The target was a YCII-related domain-containing protein from an Actinomycetota bacterium: MLGRPGPRTRDPIQNTEPYGSLYRSSKQCVIRKLTAVPKRVVVVWRAGPTWTSGGVREQPGWDAHADFIDALIENGTFVMGGPFGDNSGSMSLLEGLTVDEARRIIADDPFVANGVFVLADVREWDVFVDELTARI

The starting design was an 84-residue minibinder: MSEAERLLREMRRYAIQMPRSGSYRRAMDLRAEMYEVLRRWLEVEGITGATDEDEGLTMSSVVSEVYRALVAAARGEPSPVLDV

The predicted pose of the binder on its target:
Amino acid sequence: MLGRPGPRTRDPIQNTEPYGSLYRSSKQCVIRKLTAVPKRVVVVWRAGPTWTSGGVREQPGWDAHADFIDALIENGTFVMGGPFGDNSGSMSLLEGLTVDEARRIIADDPFVANGVFVLADVREWDVFVDELTARI
Amino acid sequence: MSEAERLLREMRRYAIQMPRSGSYRRAMDLRAEMYEVLRRWLEVEGITGATDEDEGLTMSSVVSEVYRALVAAARGEPSPVLDV
């Protein structure tokens, strides 16, 4: 079960008028549909000052870092990621959170804490074209 | 089938599995396995001078180019690197 904000999360606004409950229920349904679109945040990472020779699996703190990322995958926060083709850094796509929340979560990454990674950018991404999801 | 062809097919299997593994740890394990196969393929093809220590093509750059070509081939797209 993903822990993101979703169409089921809502504070129903109770209406004590007899027919107003249908009106409020319809309004809550529309609001829920409009707010169901997940917020998307892009995170860019670069190798930091404590990166040693070898790959990511050979870096100090690898197991803790892998567990940290896999927890984000399991709870639905981390949805896509991988290195840039020129190996100059990595990009991750997060959903269901604000930029400030993403910065706080990523600051707890063992690789950020120990300097193996440096957080180069965190920004909200408005997706206007999404042919990848349409093909799935 | 030649050793080079067998190694390319093996790399293709890893490239298909890696983004679908559902786990960051498993994806990185599959990538490491694929890199070892790619290293052997480079030796069989006589491709030299591409290492992480060289200023020219790095092993990471060569791996990325071959990986993208394998993914493109798996999707039925043109792939100039594989020429299949």

The site was a largely helical face of the target, with nonpolar side chains such as V56, W62 and I69 alongside the basic R57 and the acidic D63, D67 and D70. The binder met it mainly through its second helix and the preceding loop, with lesser contacts from its third helix. All structures and binding outcomes here were computed, not measured. Each mutant was built from, and compared with, the best design up to that point, called the working design.

The first mutant, E53K, reversed a charge on the binder's third helix, where the glutamate had no steady contact with the target. In summary, the predicted change was neutral. The lysine found no partner either, which probably explains why the sign of the charge mattered little.

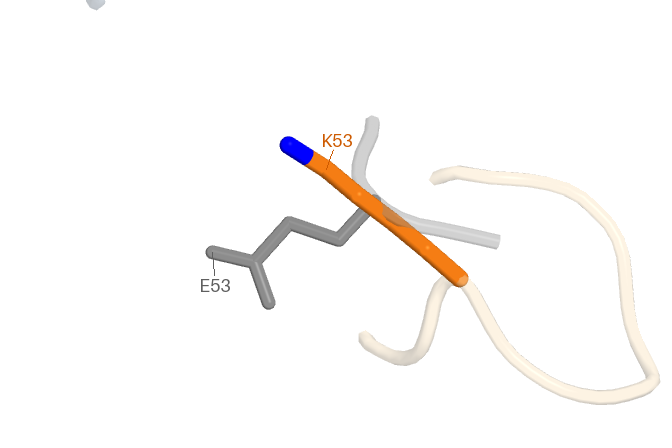
The E53K swap, with no target residue near enough to draw; in the close-ups, old side chains are gray, new ones orange and target residues blue. These views use one predicted model apiece and draw its polar contacts as dashes; a bond that most other predictions lack is treated as absent in the text.

R31I replaced a second-helix arginine that only grazed the target's P83. The swap appeared highly detrimental to predicted binding. The complex could no longer be modelled with confidence, and the loss of so faint a contact did not explain a decline this large.

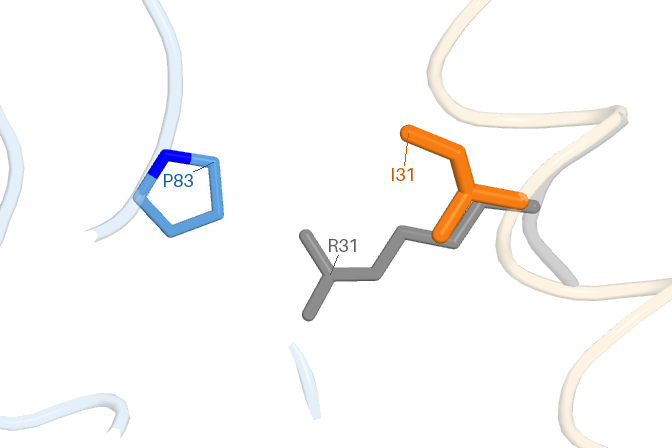
R31I beside the target's P83.

S60Q lengthened a third-helix serine that rested against the target's N87. In terms of predicted binding, it left the binder on par with the working design. The glutamine made no steady contact, the binder shifted, and its S64 lost a hydrogen bond to the backbone of the target's G85. These peripheral contacts seemed dispensable.

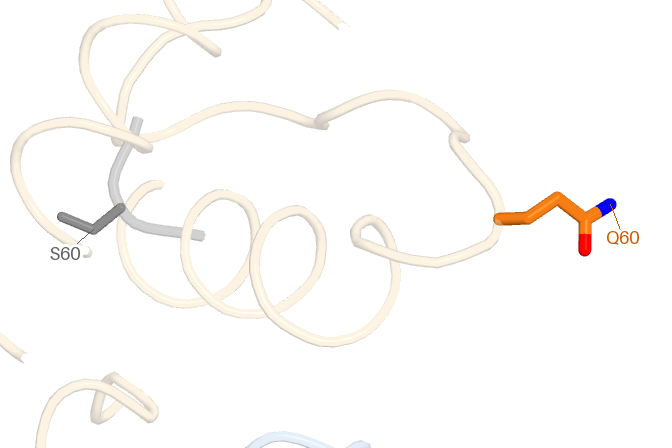
S60Q, with the old binder laid onto the new pose and no target residue near enough to draw.

The next mutant combined M28W, E43R and R75H. The methionine, on the second helix, lay against the target's V56, R57 and W62, while the binder's E43 and R75 had no steady partners. This mutant was predicted to be a better binder and became the working design. The tryptophan kept the methionine's contacts and also reached the target's P83. The pose shifted, and the binder's R31 gained a hydrogen bond to the target's N87, while the other two new residues made no steady contact. A broad aromatic ring plausibly covered this mostly nonpolar patch more fully, although the three swaps could not be credited separately.

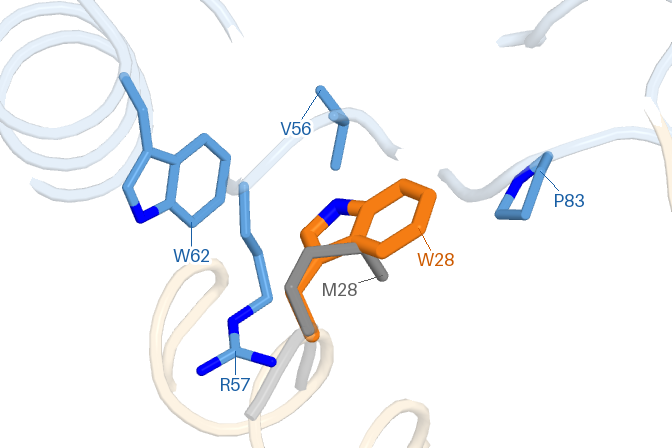
M28W with the target's V56, R57, W62 and P83, the old binder laid onto the new pose.

Y24L changed a second-helix tyrosine that packed against the target's W62, H65, A66 and I69 and hydrogen-bonded to H65, while its backbone bonded to D70. The effect on predicted binding was a reduction. Leucine retained W62, I69 and the backbone bond, but lost H65 and A66. As the pose shifted, the binder's R25 lost its backbone bond to the target's D70, and its A32 left the target's R57. Nonpolar character alone was apparently no substitute for a ring with a polar tip.

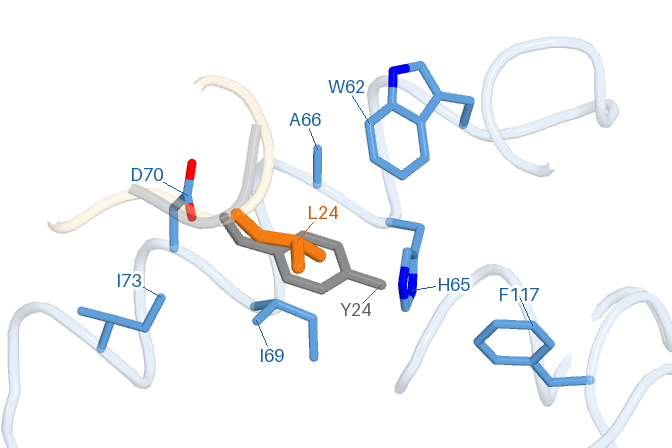
Y24L among the target's W62, H65, A66, I69 and D70.

E77H altered a binder loop residue that had no steady partner. Predicted binding held steady. Although the pose moved, the histidine also made no lasting contact, as might be expected for a position outside the interface.

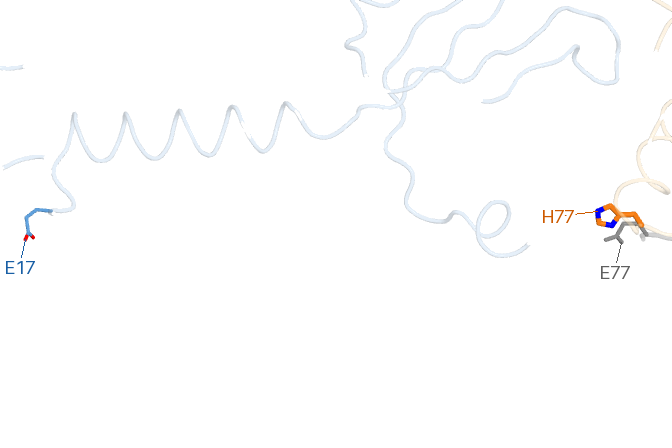
E77H with the target's E17.

R25Q, M59F and E77L came together. The binder's R25, on the second helix, formed salt bridges with the target's D63 and D67, packed against A66, and hydrogen-bonded to the backbone of D63 and, through its own backbone, to D70. The binder's M59 brushed the target's N87, and its E77 had no steady contact. In summary, this was a large predicted setback, with no reliable model of the complex. Removing the positive charge that faced the aspartates was the likeliest cause, though the other swaps may have contributed.

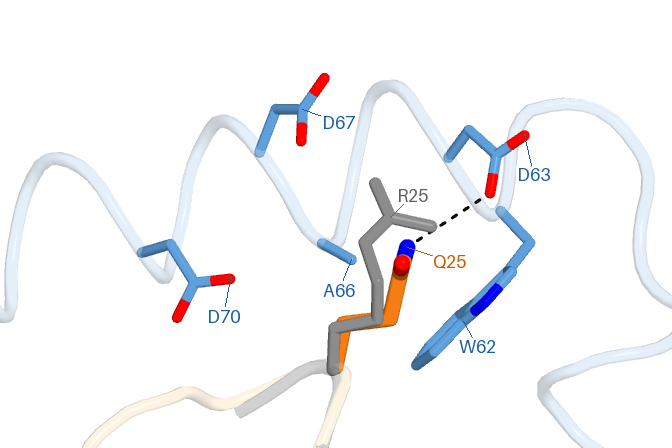
R25Q with the target's W62, D63, A66, D67 and D70.

L57M replaced a leucine on the binder's third helix that made no steady contact. The swap appeared beneficial to predicted binding and was carried forward. The methionine lay against the target's D86, and its backbone hydrogen-bonded to that of G85. Since leucine has the same backbone groups, the more flexible, unbranched side chain may have helped by letting the helix settle against this target loop.

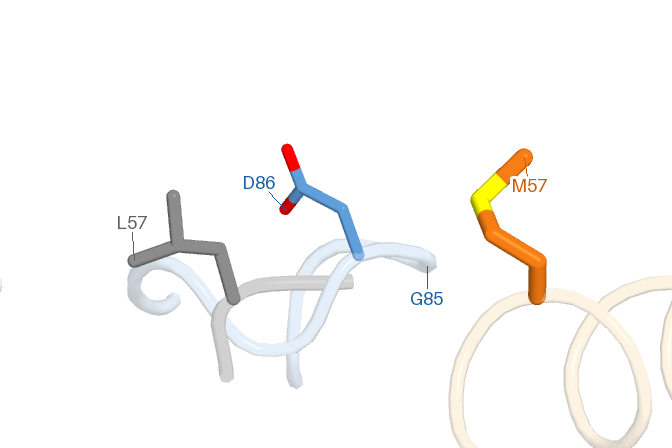
L57M with the target's G85 and D86, the old binder laid onto the new pose.

The next mutant carried R20K, Y24Q and M57A. The binder's R20, on the first helix, had no steady partner; its Y24 sat among the target's W62, H65, A66 and I69; and its M57 met the target's G85 and D86. In terms of predicted binding, the swaps made the binder far inferior to the working design. No dependable pose emerged. Losing the aromatic ring and shortening the methionine could both have hurt, and their shares could not be separated.

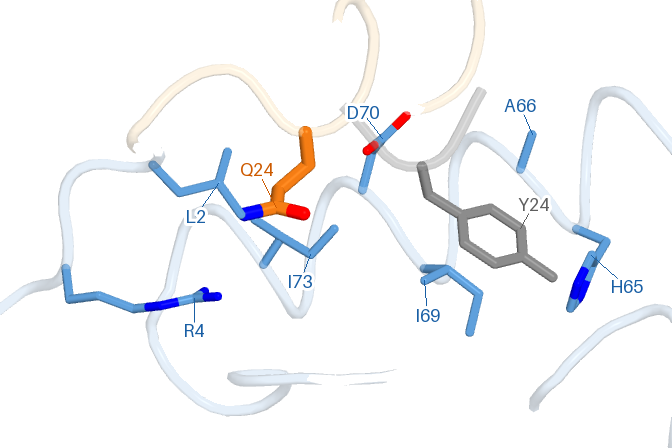
Y24Q near the target's H65, A66, I69 and D70, the mutant laid onto the earlier design's pose.

R31Y replaced the binder's R31, which by now packed against the target's P83 and hydrogen-bonded to N87. This mutant was predicted to bind the target better and became the working design. Yet the tyrosine made no steady contact, and the binder also lost hydrogen bonds from Y35 to the target's N87 and from M57 to its G85, as well as the packing of Y67 against the target's L132. The contacts explained neither the gain nor why tyrosine and isoleucine had fared so differently here.

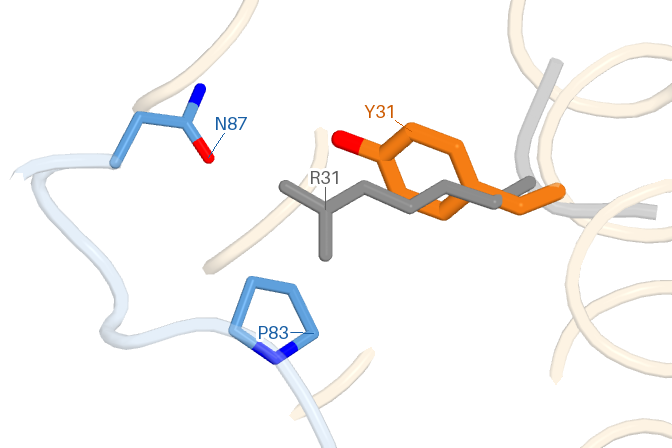
R31Y with the target's P83 and N87.

S2T, E45K and H75R followed together. The binder's S2 and E45 had no steady partners, but its H75, on the third helix, now lay against the target's L132, R135 and I136 and hydrogen-bonded to the backbone of L132. The effect on predicted binding was an improvement, and all three swaps were kept. The restored arginine packed only against the target's R135, bringing like charges close, and the other new residues made no steady contact. Again the contacts offered no explanation, and no single swap could take the credit.

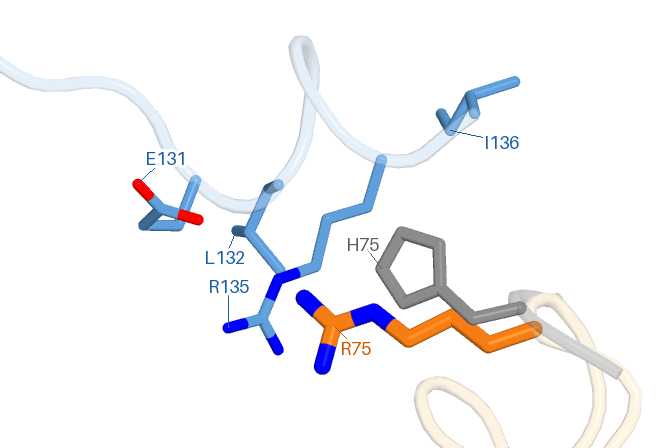
H75R with the target's E131, L132, R135 and I136.

The next mutant combined Y24W, A32I and R75V. The binder's Y24 held its place by the target's W62, H65, A66 and I69, its A32 touched the target's R57, and its R75 lay against the target's R135. Predicted binding deteriorated sharply. The tryptophan kept I69 and the hydrogen bonds to H65 and D70, but traded W62 and A66 for the target's F78, G81 and G82. Isoleucine and valine retained their predecessors' packing partners. The binder's Y67 regained the target's L132, but its R25 lost the backbone bond to D70 and its W28 left R57. The larger ring may have unsettled the central contacts, though it was not tested alone.

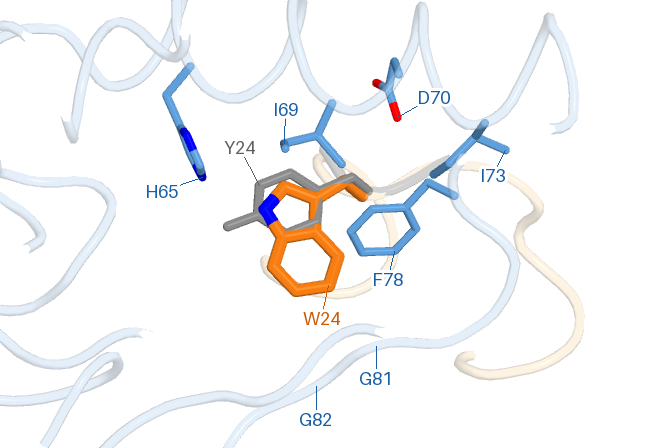
Y24W with the target's H65, I69, D70, F78, G81 and G82.

R25K exchanged one basic residue for another. The arginine bridged to the target's D63 and D67, packed against D63 and A66, and hydrogen-bonded to the backbone of D63. In summary, the swap was a large predicted setback. Lysine preserved both salt bridges, the A66 contact and the main-chain bond to D70, but neither packed against D63 nor bonded to its backbone. Charge alone therefore seemed insufficient: arginine's flat guanidinium group can donate hydrogen bonds in an arrangement that lysine's amine cannot copy.

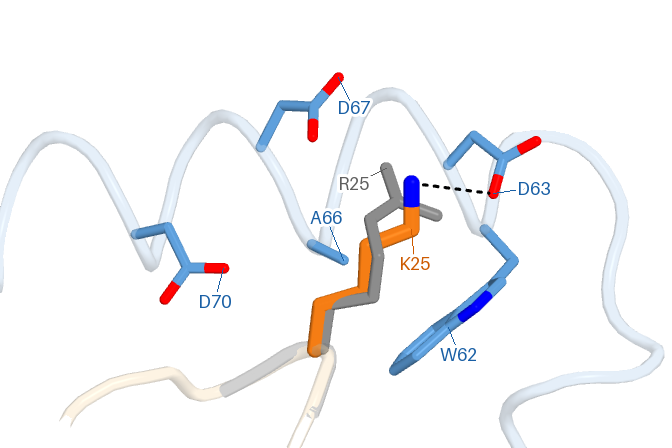
R25K with the target's W62, D63, A66, D67 and D70.

W28M, Y31R and Y35F all fell on the second helix. The tryptophan covered the target's V56, R57, W62 and P83, while neither tyrosine had a steady contact. The combination appeared very detrimental to predicted binding. Methionine failed to reach P83, and the other new residues found no partners. The pose shifted, parting the binder's V71 and R75 from the target's L132 and R135. Two of these swaps undid changes from earlier favorable mutants, so the result was consistent with their value without isolating either.

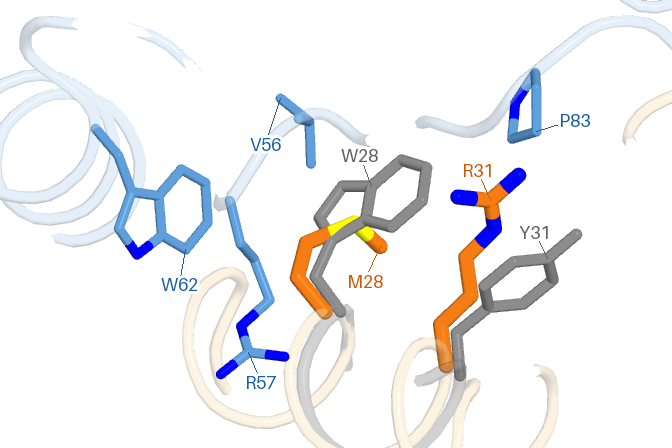
W28M and Y31R with the target's V56, R57, W62 and P83.

R75D put an acid in place of the binder arginine that lay against the target's like-charged R135. In terms of predicted binding, it made the binder inferior to the working design. The aspartate barely reached R135 and formed no salt bridge, while the pose shifted and the binder's Y67 came against the target's L132. The opposite charge probably sat on too short a side chain to make up for the lost packing.

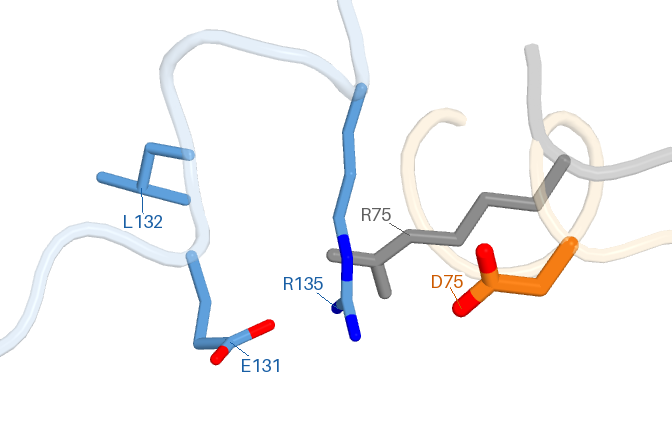
R75D with the target's E131, L132 and R135.

G22P changed a glycine in the loop before the second helix, where it lightly touched the target's D70 and I73. This mutant was predicted to be a much worse binder. Proline made no steady contact, the binder's neighboring S23 lost its hydrogen bond to the target's D70, and its V71 left the target's L132. Proline's ring restricts the backbone and may have prevented the turn that presented S23.

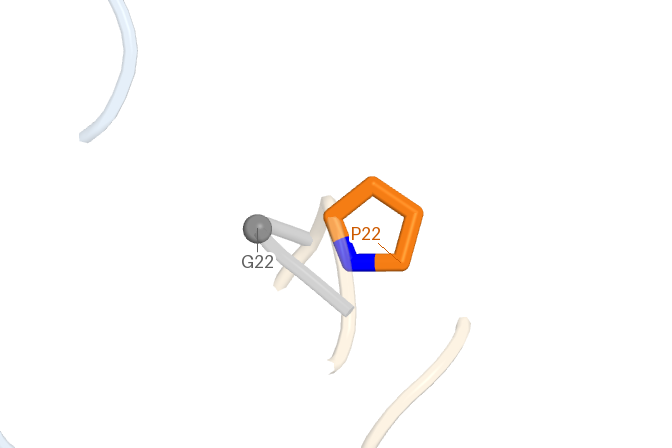
G22P, with no target residue near enough to draw.

D29S, Y67F and V71I were introduced together. The binder's D29, on the second helix, formed a salt bridge with the target's R57. On the third helix, Y67 grazed the target's M80 and L132, and V71 packed against L132. The effect on predicted binding was a large reduction. Serine only brushed R57, and the binder's A32 lost that residue too. Phenylalanine made no steady contact, while isoleucine stayed against L132. The broken salt bridge was the most plausible cause, though not a proven one.

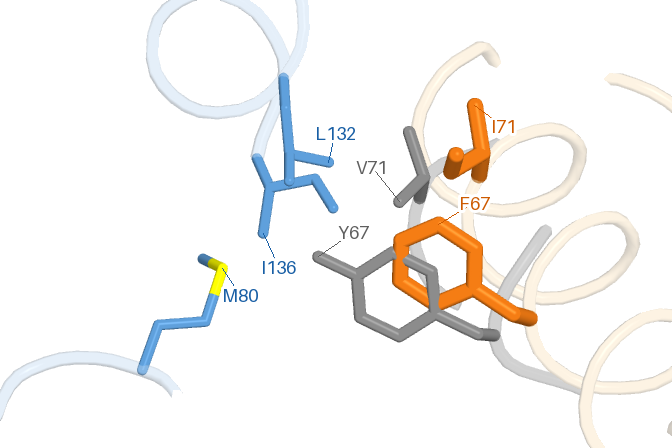
V71I and Y67F with the target's M80, L132 and I136.

R25V placed a short, nonpolar side chain where the arginine had engaged the target's D63, A66, D67 and D70. Predicted binding deteriorated greatly. Valine made only glancing contact with A66 and D70. The binder shifted, losing the bond from its S23 to the target's D70, and its A32 moved from the target's R57 to P5. New packing of the binder's W28 and Y31 against the target's G3 and P83 apparently could not replace the arginine's polar network.

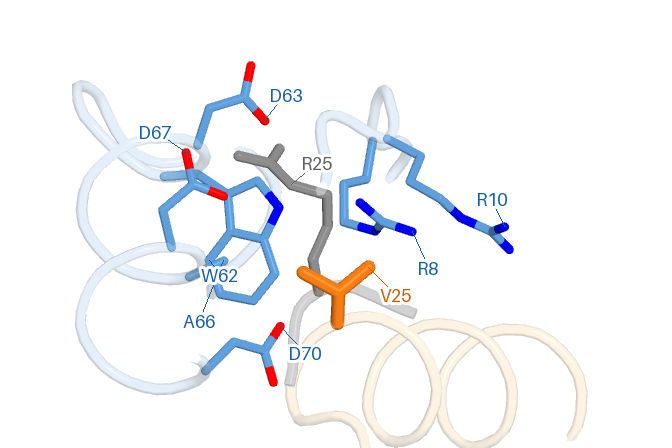
R25V with the target's W62, D63, A66, D67 and D70.

The best design overall was thus the one reached with S2T, E45K and H75R, which had a confidently modelled interface and far better predicted binding than the start. It carried S2T, M28W, R31Y, E43R, E45K and L57M, with position 75 back at arginine: MTEAERLLREMRRYAIQMPRSGSYRRAWDLYAEMYEVLRRWLRVKGITGATDEDEGMTMSSVVSEVYRALVAAARGEPSPVLDV

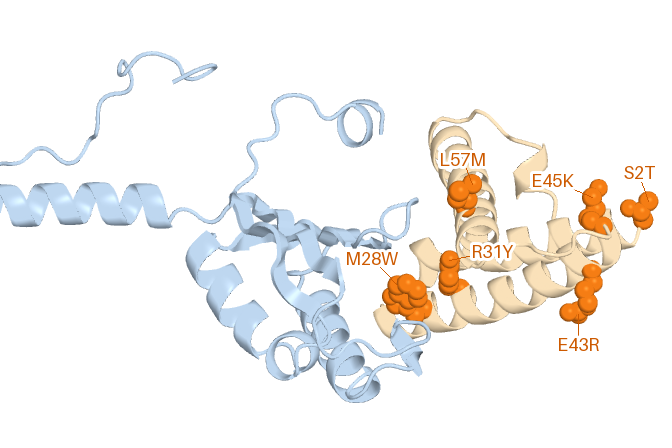
The whole final complex, with the target pale blue, the binder pale orange and side chains that differ from the start shown as orange spheres.

The predictions favored a binder anchored by the start of its second helix. Position 25 called for arginine facing the target's D63 and D67, and even lysine fell well short. Position 24 suited tyrosine, whose ring packed among the target's W62, A66 and I69 and whose hydroxyl could bond to H65. Just before these, a flexible G22 and a hydrogen-bonding S23 met the target's D70. With less certainty, because the swaps came in groups, the predictions favored tryptophan at binder position 28 over the target's V56, R57, W62 and P83, and aspartate at 29 opposite R57, with A32 alongside.

At the edge, the binder's V71 and R75 packed against the target's L132 and R135. Methionine at binder position 57 and tyrosine at 31 were also favored, though neither held a steady contact in the final model. The changes to avoid were replacing the binder's Y24 or R25, stiffening its loop with proline at 22, placing isoleucine at 31, and trading the packing at 75 for a short acid on the strength of charge alone.